# Designing a helical minibinder against an ABM domain

## The target and its site

The target was an ABM domain-containing protein from Betaproteobacteria, possibly a single domain of a longer chain. Its binding site combined helices, strands and the loops beside them. The binder was a helical minibinder of 90 residues.

Target sequence: MNPINVIITFEAKPERASAFAQLMQQVKQSLPSADGCRGVRLYGHGDNVCMFTLVESWESRSKHEAHIAGVVSSGAWDTMAAELAGAPVSSYCNEL

Starting binder sequence: MSRREIIRRLVERIMARLRRIAREAGNREGARAISRVLKALQMIYETYKSPNSLRLLRRILRELARKAGRRERRAIEEILEEIEKVMEEA

The predicted pose of the binder on its target:
């Protein structure tokens, strides 16, 4: 099992920015309890109040994929997506 | 044809087949469930644009198949077989 980091940036619709900020705080609080999650950090973007970045640490890529599948099947992905201006931008990254 | 283009065309076929399954679902609740997953898969593919995003799509579709009615599950399993074939060619 190789640890992996996920860096994902969201842009909320302007009229939804405050609601999305609250959602991101909830994700920050809950994500460390997900199976295989090692930690999470949440960042705002100084020049854009609609942009949020999560830096997630996972035991493995497989654990992250299972988490996302659960987010989709529960409907939570759709709830989050309704707040977004477009698709998030994400990368799987390894520490060098 | 590049590996990335092969995967892109596969994803397009998967989306088209899922739309058909949703239209033919035996009840409105089943049709809505498939349609919600279809919408999410589109954005997830756009979000995680790597050759390995097929693994994530496969896992999501496996979960959908588990919850689907018998006919819909069989159709989704055929999609999963196609995904496996493309993944093995890597």

All structures and binding outcomes here were computed, and none came from an experiment.

In the starting model, binder helix 2 lay against target Val72, Trp77, Ala81, Ala87 and Pro88. Binder Tyr48, in the following loop, met target His64, Ser90 and Tyr92, while helix 3 ran along the target from Arg61 to Val72.

Each variant carried two replacements in the binder and was compared with the template, meaning the best design up to that point.

## The loop and its flanking helices

The first variant had leucine in place of Ile44 and lysine in place of Arg55, and its predicted affinity decreased. Leucine kept isoleucine's contacts with target Val72 and Trp77 and also reached Ile68. Lysine, however, only grazed target Glu65, with which arginine had formed a salt bridge. Keeping the positive charge had not preserved the ion pair, which may have outweighed the added packing.

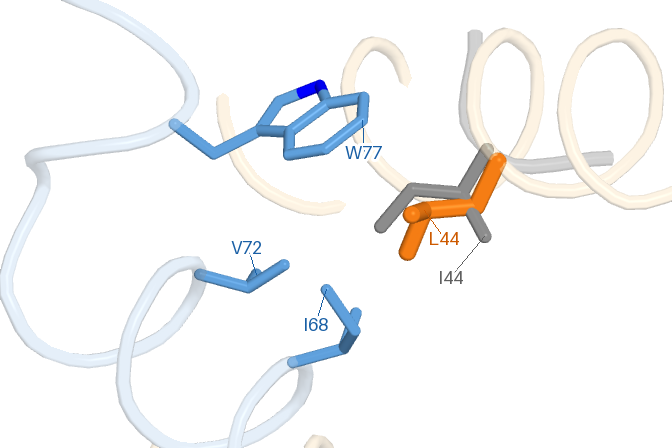
Leucine (new, orange) in place of Ile44 (old, gray), with target Ile68, Val72 and Trp77 in blue. Each close-up shows one of several predicted models, with close polar atoms joined by dashes; only those that persist from model to model count as bonds in the text.

Phenylalanine in place of Arg36, with asparagine in place of Tyr48, was predicted to destabilize the complex greatly. No reliable binding arrangement emerged, so the new contacts were unknown. Arg36 had only brushed target Asp78, whereas Tyr48 had rested against His64, Ser90 and Tyr92. Losing that broad aromatic ring seemed the likelier cause.

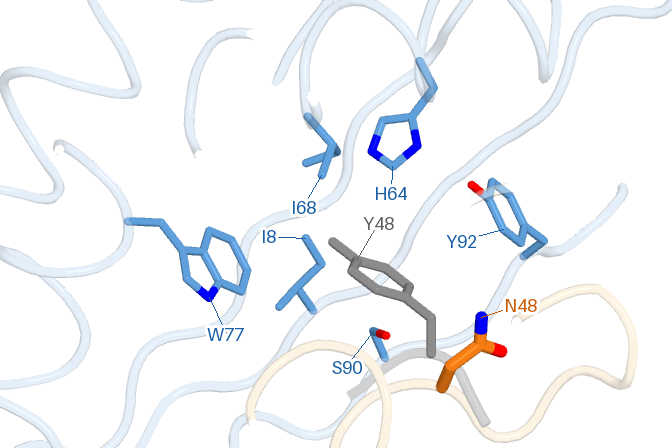
Asparagine in place of Tyr48, near target His64, Ser90 and Tyr92.

With glutamine in place of Tyr48 and lysine in place of Leu56, predicted affinity fell sharply. The binder's position was again uncertain. Glutamine could not offer a ring either, and lysine put a charge where leucine had covered target Glu65 and Ile68. Burying a charge is costly, and an acid nearby does not necessarily repay that cost.

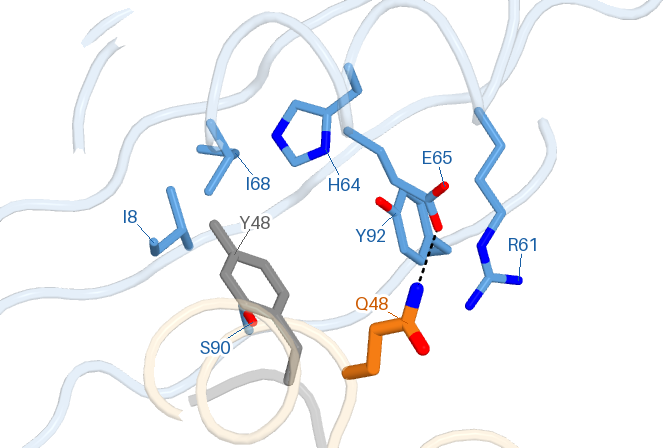
Glutamine in place of Tyr48, with target His64, Ile68, Ser90 and Tyr92.

Tryptophan in place of Arg55 and isoleucine in place of Glu63 were together expected to reduce affinity substantially. The model gave no trustworthy pose. Glu63 had scarcely touched target Ser73, but Arg55 had supplied the salt bridge to Glu65, which a neutral indole cannot form. That made position 55 the stronger suspect.

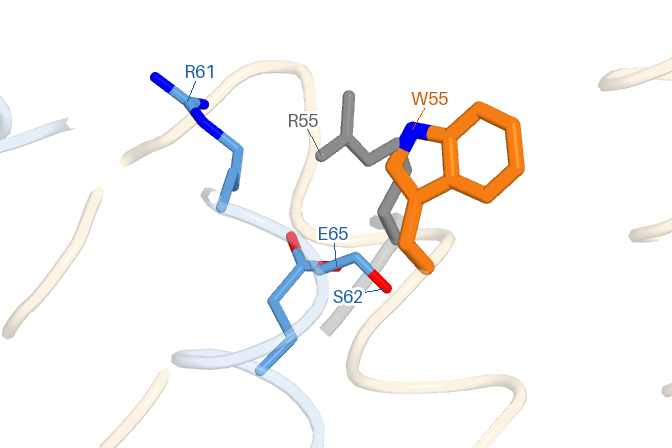
Tryptophan in place of Arg55, beside target Arg61, Ser62 and Glu65.

## Along helix 2 and across to helix 3

A variant with asparagine in place of Arg36 and proline in place of Glu46 was predicted to destabilize the complex. Both original residues had been peripheral, Arg36 near target Asp78 and Glu46 near Ala87 and Pro88, and the new pose was unresolved. Proline lacks the backbone hydrogen that a helix needs, so it may have distorted helix 2.

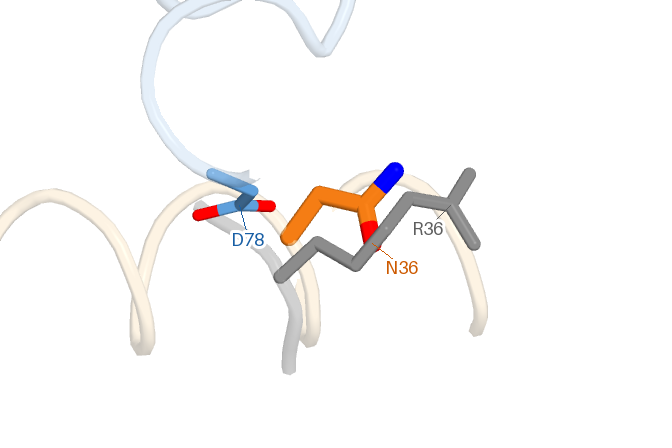
Asparagine in place of Arg36, near target Asp78, with the variant laid onto the template's pose.

Predicted affinity decreased greatly with tyrosine in place of both Ile44 and Thr47. Isoleucine had fitted against target Val72 and Trp77, and threonine against Pro88. Two large rings on neighbouring helical turns probably crowded this close approach, although there was no dependable model to show it.

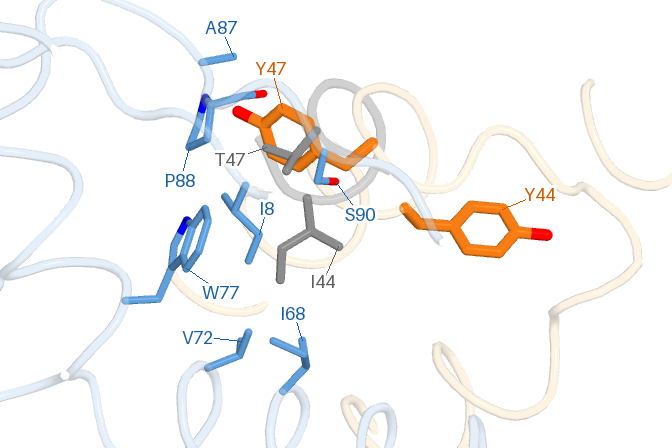
Tyrosines in place of Ile44 and Thr47, facing target Val72, Trp77 and Pro88.

Methionine in place of Glu46, paired with threonine in place of Arg55, was expected to reduce affinity. Methionine gained a contact with target Ala87, and binder Arg36 formed a salt bridge with Asp78. Threonine, short and uncharged, hardly reached target Glu65, and binder Asn52 lost its packing against Arg61. The gains apparently did not make up for the missing Arg55 ion pair.

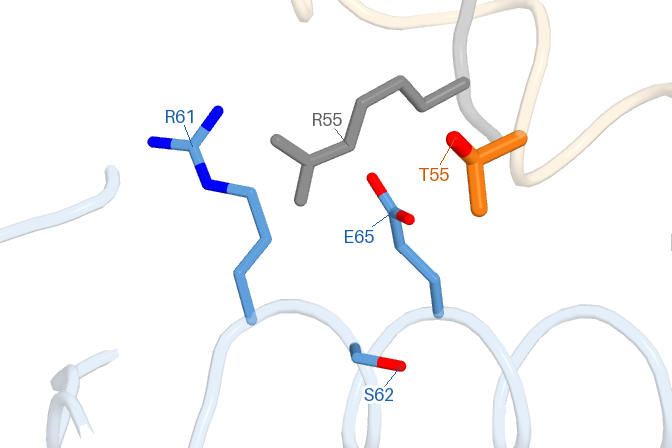
Threonine in place of Arg55, with target Arg61, Ser62 and Glu65.

Threonine in place of Arg36 and tyrosine in place of Ile44 were predicted to destabilize the complex strongly. The binder could not be placed with confidence. Tyrosine at 44 had now fared badly with two different partners, suggesting that the space beside target Val72 and Trp77 did not suit a large ring with a polar tip.

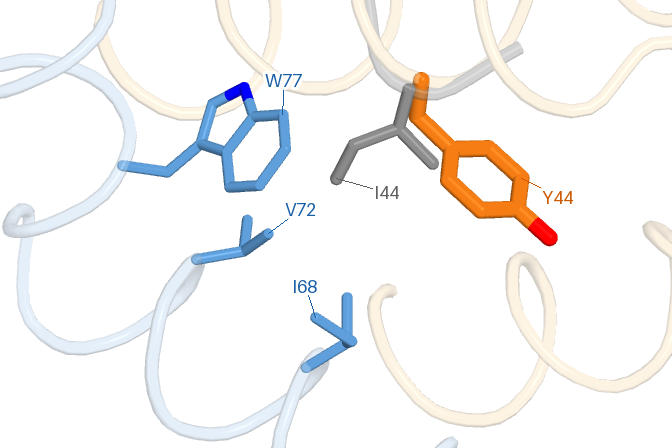
Tyrosine in place of Ile44, beside target Ile68, Val72 and Trp77.

With lysine in place of Glu46 and valine in place of Leu56, predicted affinity decreased. The resulting pose was unreliable. Valine is shorter than leucine and less favorable in a helix, so it may have covered target Glu65 and Ile68 less well. The charge reversal near target Ala87 and Pro88 could also have contributed.

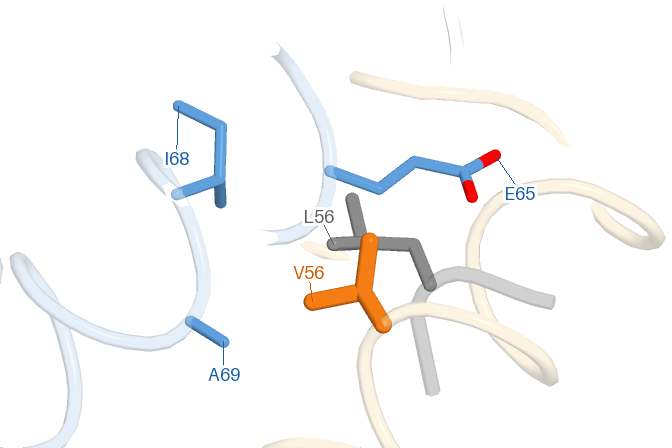
Valine in place of Leu56, opposite target Glu65, Ile68 and Ala69.

Another variant, with arginine in place of Ala40 and glutamine in place of Ser50, was expected to reduce affinity. Arginine traded alanine's contact with target Val72 for a salt bridge with Asp78, while glutamine lost serine's faint touch on Arg61. Binder Thr47 and Tyr48 gained contacts with target Trp77, but binder Arg55 and Ile60 lost packing against Glu65 and Ala69, respectively. The long side chain may have shifted the binder at the expense of helix 3.

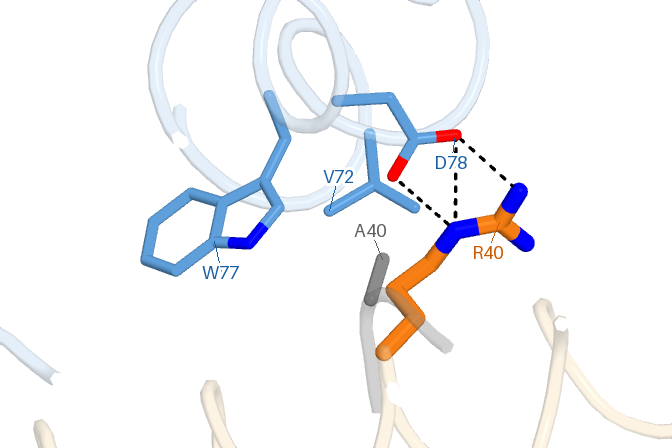
Arginine in place of Ala40, with target Val72, Trp77 and Asp78.

Arginine in place of Met43, with glutamate in place of Thr47, brought a large decrease in predicted affinity. No credible pose remained. Methionine had nestled among target Trp77, Ala81, Ala87 and Pro88, with threonine also on Pro88. This nonpolar patch probably offered too little compensation for stripping water from charged groups.

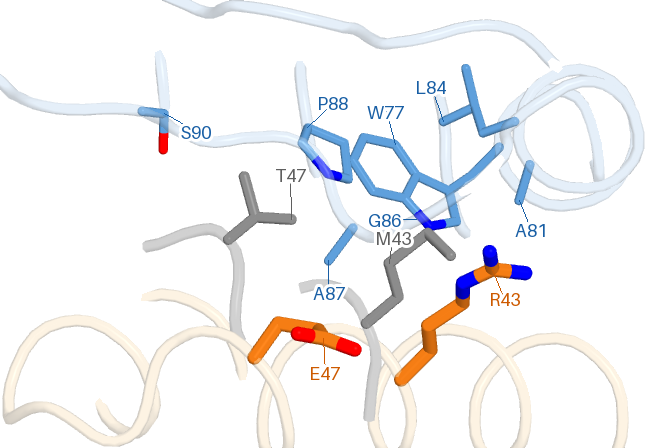
Arginine in place of Met43 and glutamate in place of Thr47, near target Trp77, Ala81, Ala87 and Pro88.

Valine in place of Ile44 and glutamate in place of Ile60 were predicted to destabilize the complex severely. Both isoleucines had touched target Val72, with Ile44 also on Trp77 and Ile60 on Ala69. The variant's pose was uncertain, but a carboxylate facing nonpolar side chains seemed a greater liability than the trimming of one carbon.

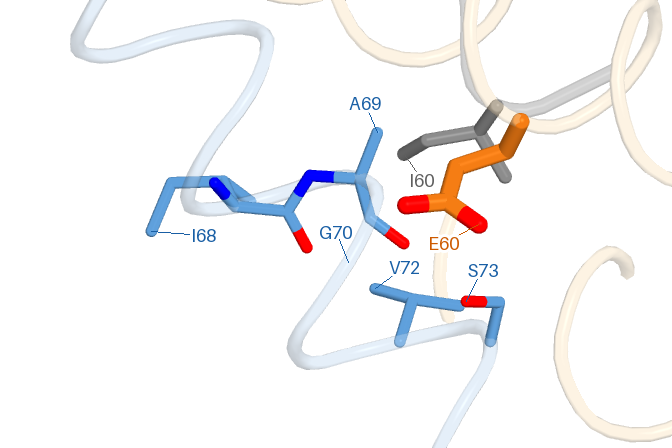
Glutamate in place of Ile60, near target Ala69 and Val72, with the variant laid onto the template's pose.

## The two ends of the helix 3 contact

Arginine in place of Pro51 and methionine in place of Glu63 were expected to enhance affinity greatly. Position 51 had no lasting target contact before or after. Methionine lay against target Ala69, whereas glutamate had only skimmed Ser73, and packing on target Arg61 passed from binder Asn52 to Arg55. A flexible nonpolar chain plausibly suited the alanine surface, though removing proline may also have altered the start of helix 3. The earlier isoleucine at 63 was no fair comparison, since it came with the loss of Arg55. This variant became the template.

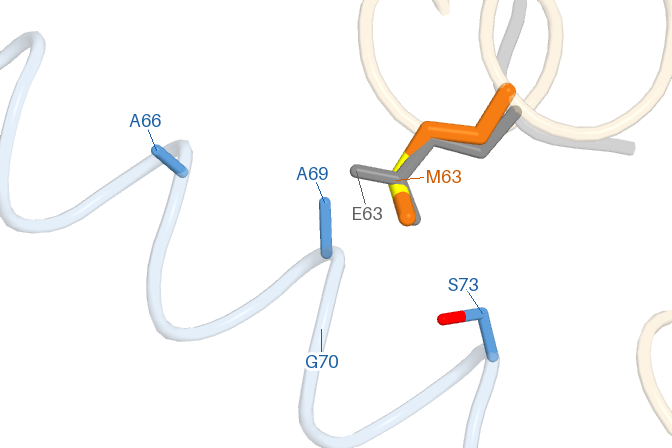
Methionine in place of Glu63, beside target Ala69, Gly70 and Ser73.

## The patch between target Trp77 and Pro88

On this template, glycine in place of Ala40 and tryptophan in place of Met43 lowered predicted affinity sharply. Tryptophan reached target Leu84 and Gly86 but lost methionine's contact with Trp77. Glycine made a backbone hydrogen bond to target Asp78 while giving up alanine's packing on Val72 and Trp77. Its flexibility may also have weakened the helix.

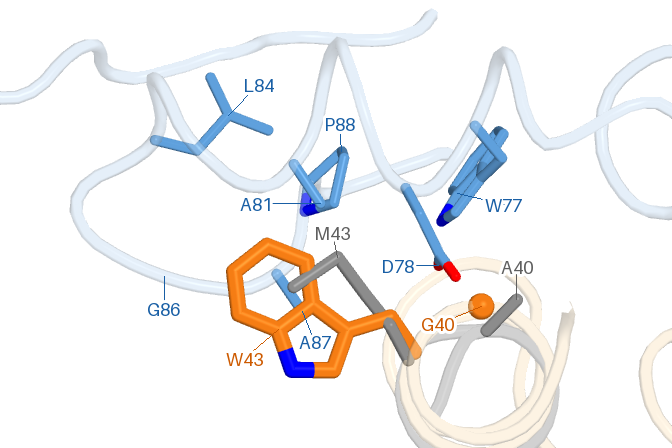
Tryptophan in place of Met43 and glycine in place of Ala40, with target Trp77, Asp78, Leu84 and Gly86.

Tryptophan in place of Met43, now with alanine in place of Glu88, was predicted to destabilize the complex greatly. Binder position 88 stayed clear of the target, which pointed to tryptophan. The ring kept all of methionine's partners and added target Leu84 and Gly86, yet the backbone hydrogen bond between binder Thr47 and target Ser90 disappeared. A larger side chain could evidently touch more of the target while fitting less well.

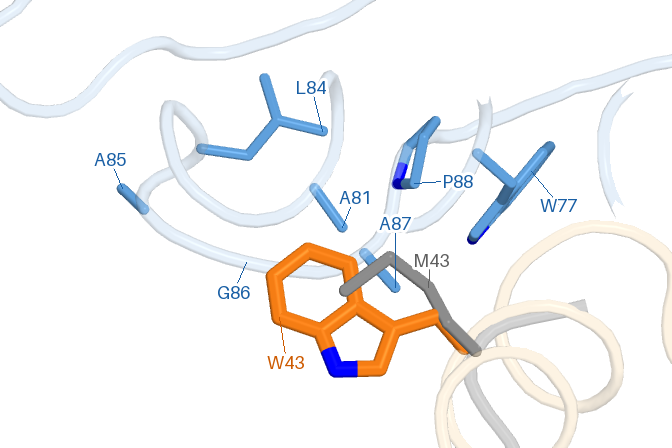
Tryptophan in place of Met43, among target Trp77, Ala81, Leu84, Gly86 and Pro88.

Combining tryptophan in place of Met43 with serine in place of Thr47 was expected to reduce affinity steeply. Serine kept the backbone bond to target Ser90 and hydrogen-bonded to the backbone of Pro88, but tryptophan lost methionine's packing on Trp77 and Pro88. No single lost contact explained all the tryptophan variants. The common inference was that a rigid indole fitted this patch less well than flexible methionine.

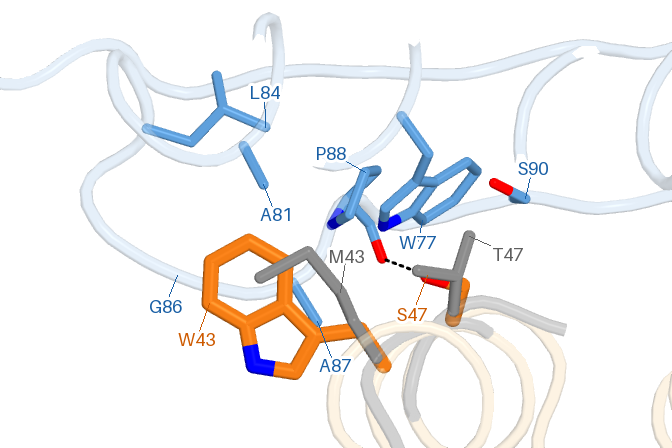
Tryptophan in place of Met43 and serine in place of Thr47, near target Trp77, Pro88 and Ser90.

## The strand edge and the face of helix 3

With serine in place of Thr47 and aspartate in place of Asn52, predicted affinity increased. Serine retained threonine's packing on target Pro88 and its backbone bond to Ser90, and added hydrogen bonds to the Pro88 backbone and to Ser90. Aspartate stayed against target Tyr92 and turned a hydrogen bond with Arg61 into a salt bridge. Binder Ile44 lost contact with target Val72, and binder Tyr48 with His64. Either replacement could have supplied the net gain, and both entered the template.

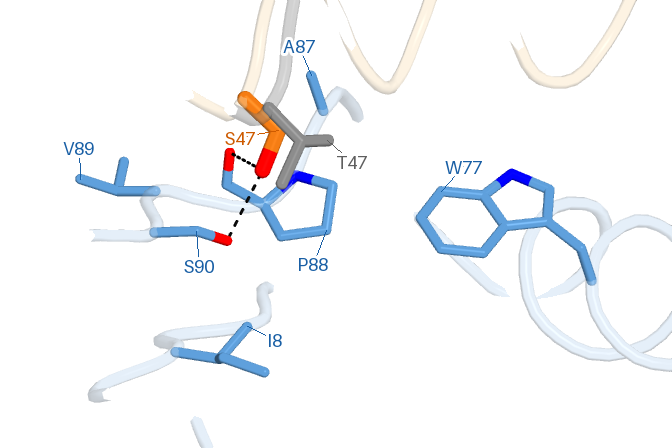
Serine in place of Thr47, beside target Pro88, Val89 and Ser90.

Alanine in place of Arg59 and valine in place of Ile60 were predicted to stabilize the complex. Alanine still touched target Glu65 but gave up arginine's hydrogen bond to Ser62 and its contact with Ala66. Valine kept isoleucine's partners, target Ala69 and Val72, and binder Arg36 settled against Asp78. The contacts did not readily explain the gain, though smaller side chains may have let the helices sit more comfortably. Both replacements were carried forward.

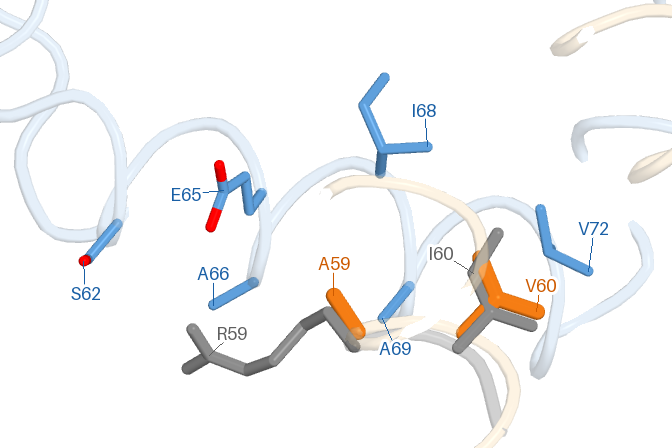
Alanine in place of Arg59 and valine in place of Ile60, facing target Ser62, Glu65, Ala69 and Val72.

Tryptophan in place of Ser47 and threonine in place of Leu56 caused a large drop in predicted affinity. The model found no convincing pose. Tryptophan removed the small hydroxyl beside target Pro88 and Ser90 and probably crowded the strand, while threonine offered less nonpolar surface to Glu65 and Ile68. The template was kept.

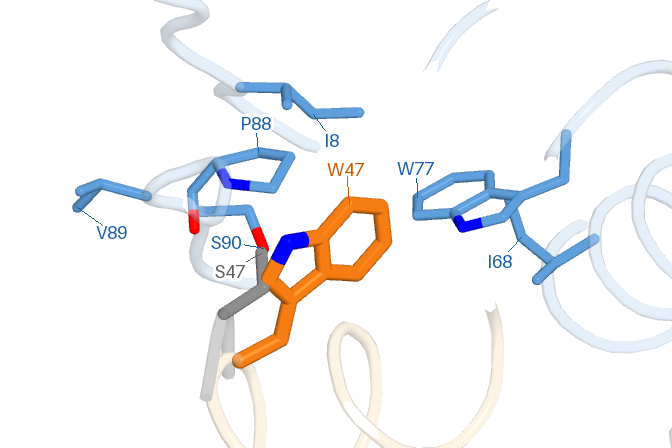
Tryptophan in place of Ser47, with target Trp77, Pro88 and Ser90.

## What this target wants from a binder

The best design carried Ser47, Arg51, Asp52, Ala59, Val60 and Met63. Its predicted affinity was far higher than that of the starting binder, and its interface was modelled with confidence.

Final binder sequence: MSRREIIRRLVERIMARLRRIAREAGNREGARAISRVLKALQMIYESYKSRDSLRLLRAVLRMLARKAGRRERRAIEEILEEIEKVMEEA

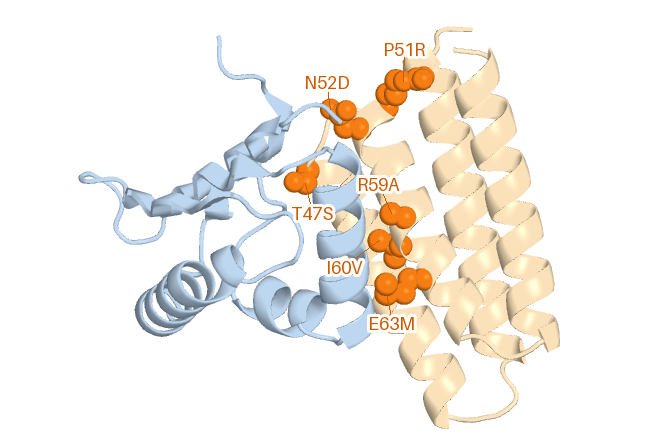
The final complex, with the target in pale blue, the binder in pale orange and the changed side chains as orange spheres.

Because replacements came in pairs, the preferences at single positions remained inferences. On helix 2, the predictions favored small Ala40, flexible Met43 and aliphatic Ile44 around target Trp77. They favored a small hydroxyl side chain at binder position 47, beside target Pro88 and Ser90, followed by aromatic Tyr48 against target Ser90 and Tyr92.

On helix 3, they favored complementary charges, with binder Asp52 facing target Arg61 and binder Arg55 facing target Glu65. Beyond these came a nonpolar run of binder Leu56, Ala59, Val60 and Met63, covering the target helix from Glu65 to Ser73.

The predictions disfavored large rings at binder positions 43, 44 and 47, charges at 40, 43, 47, 56 and 60, and glycine or proline within helix 2. They also argued against shortening Leu56 or giving up Tyr48 or Arg55.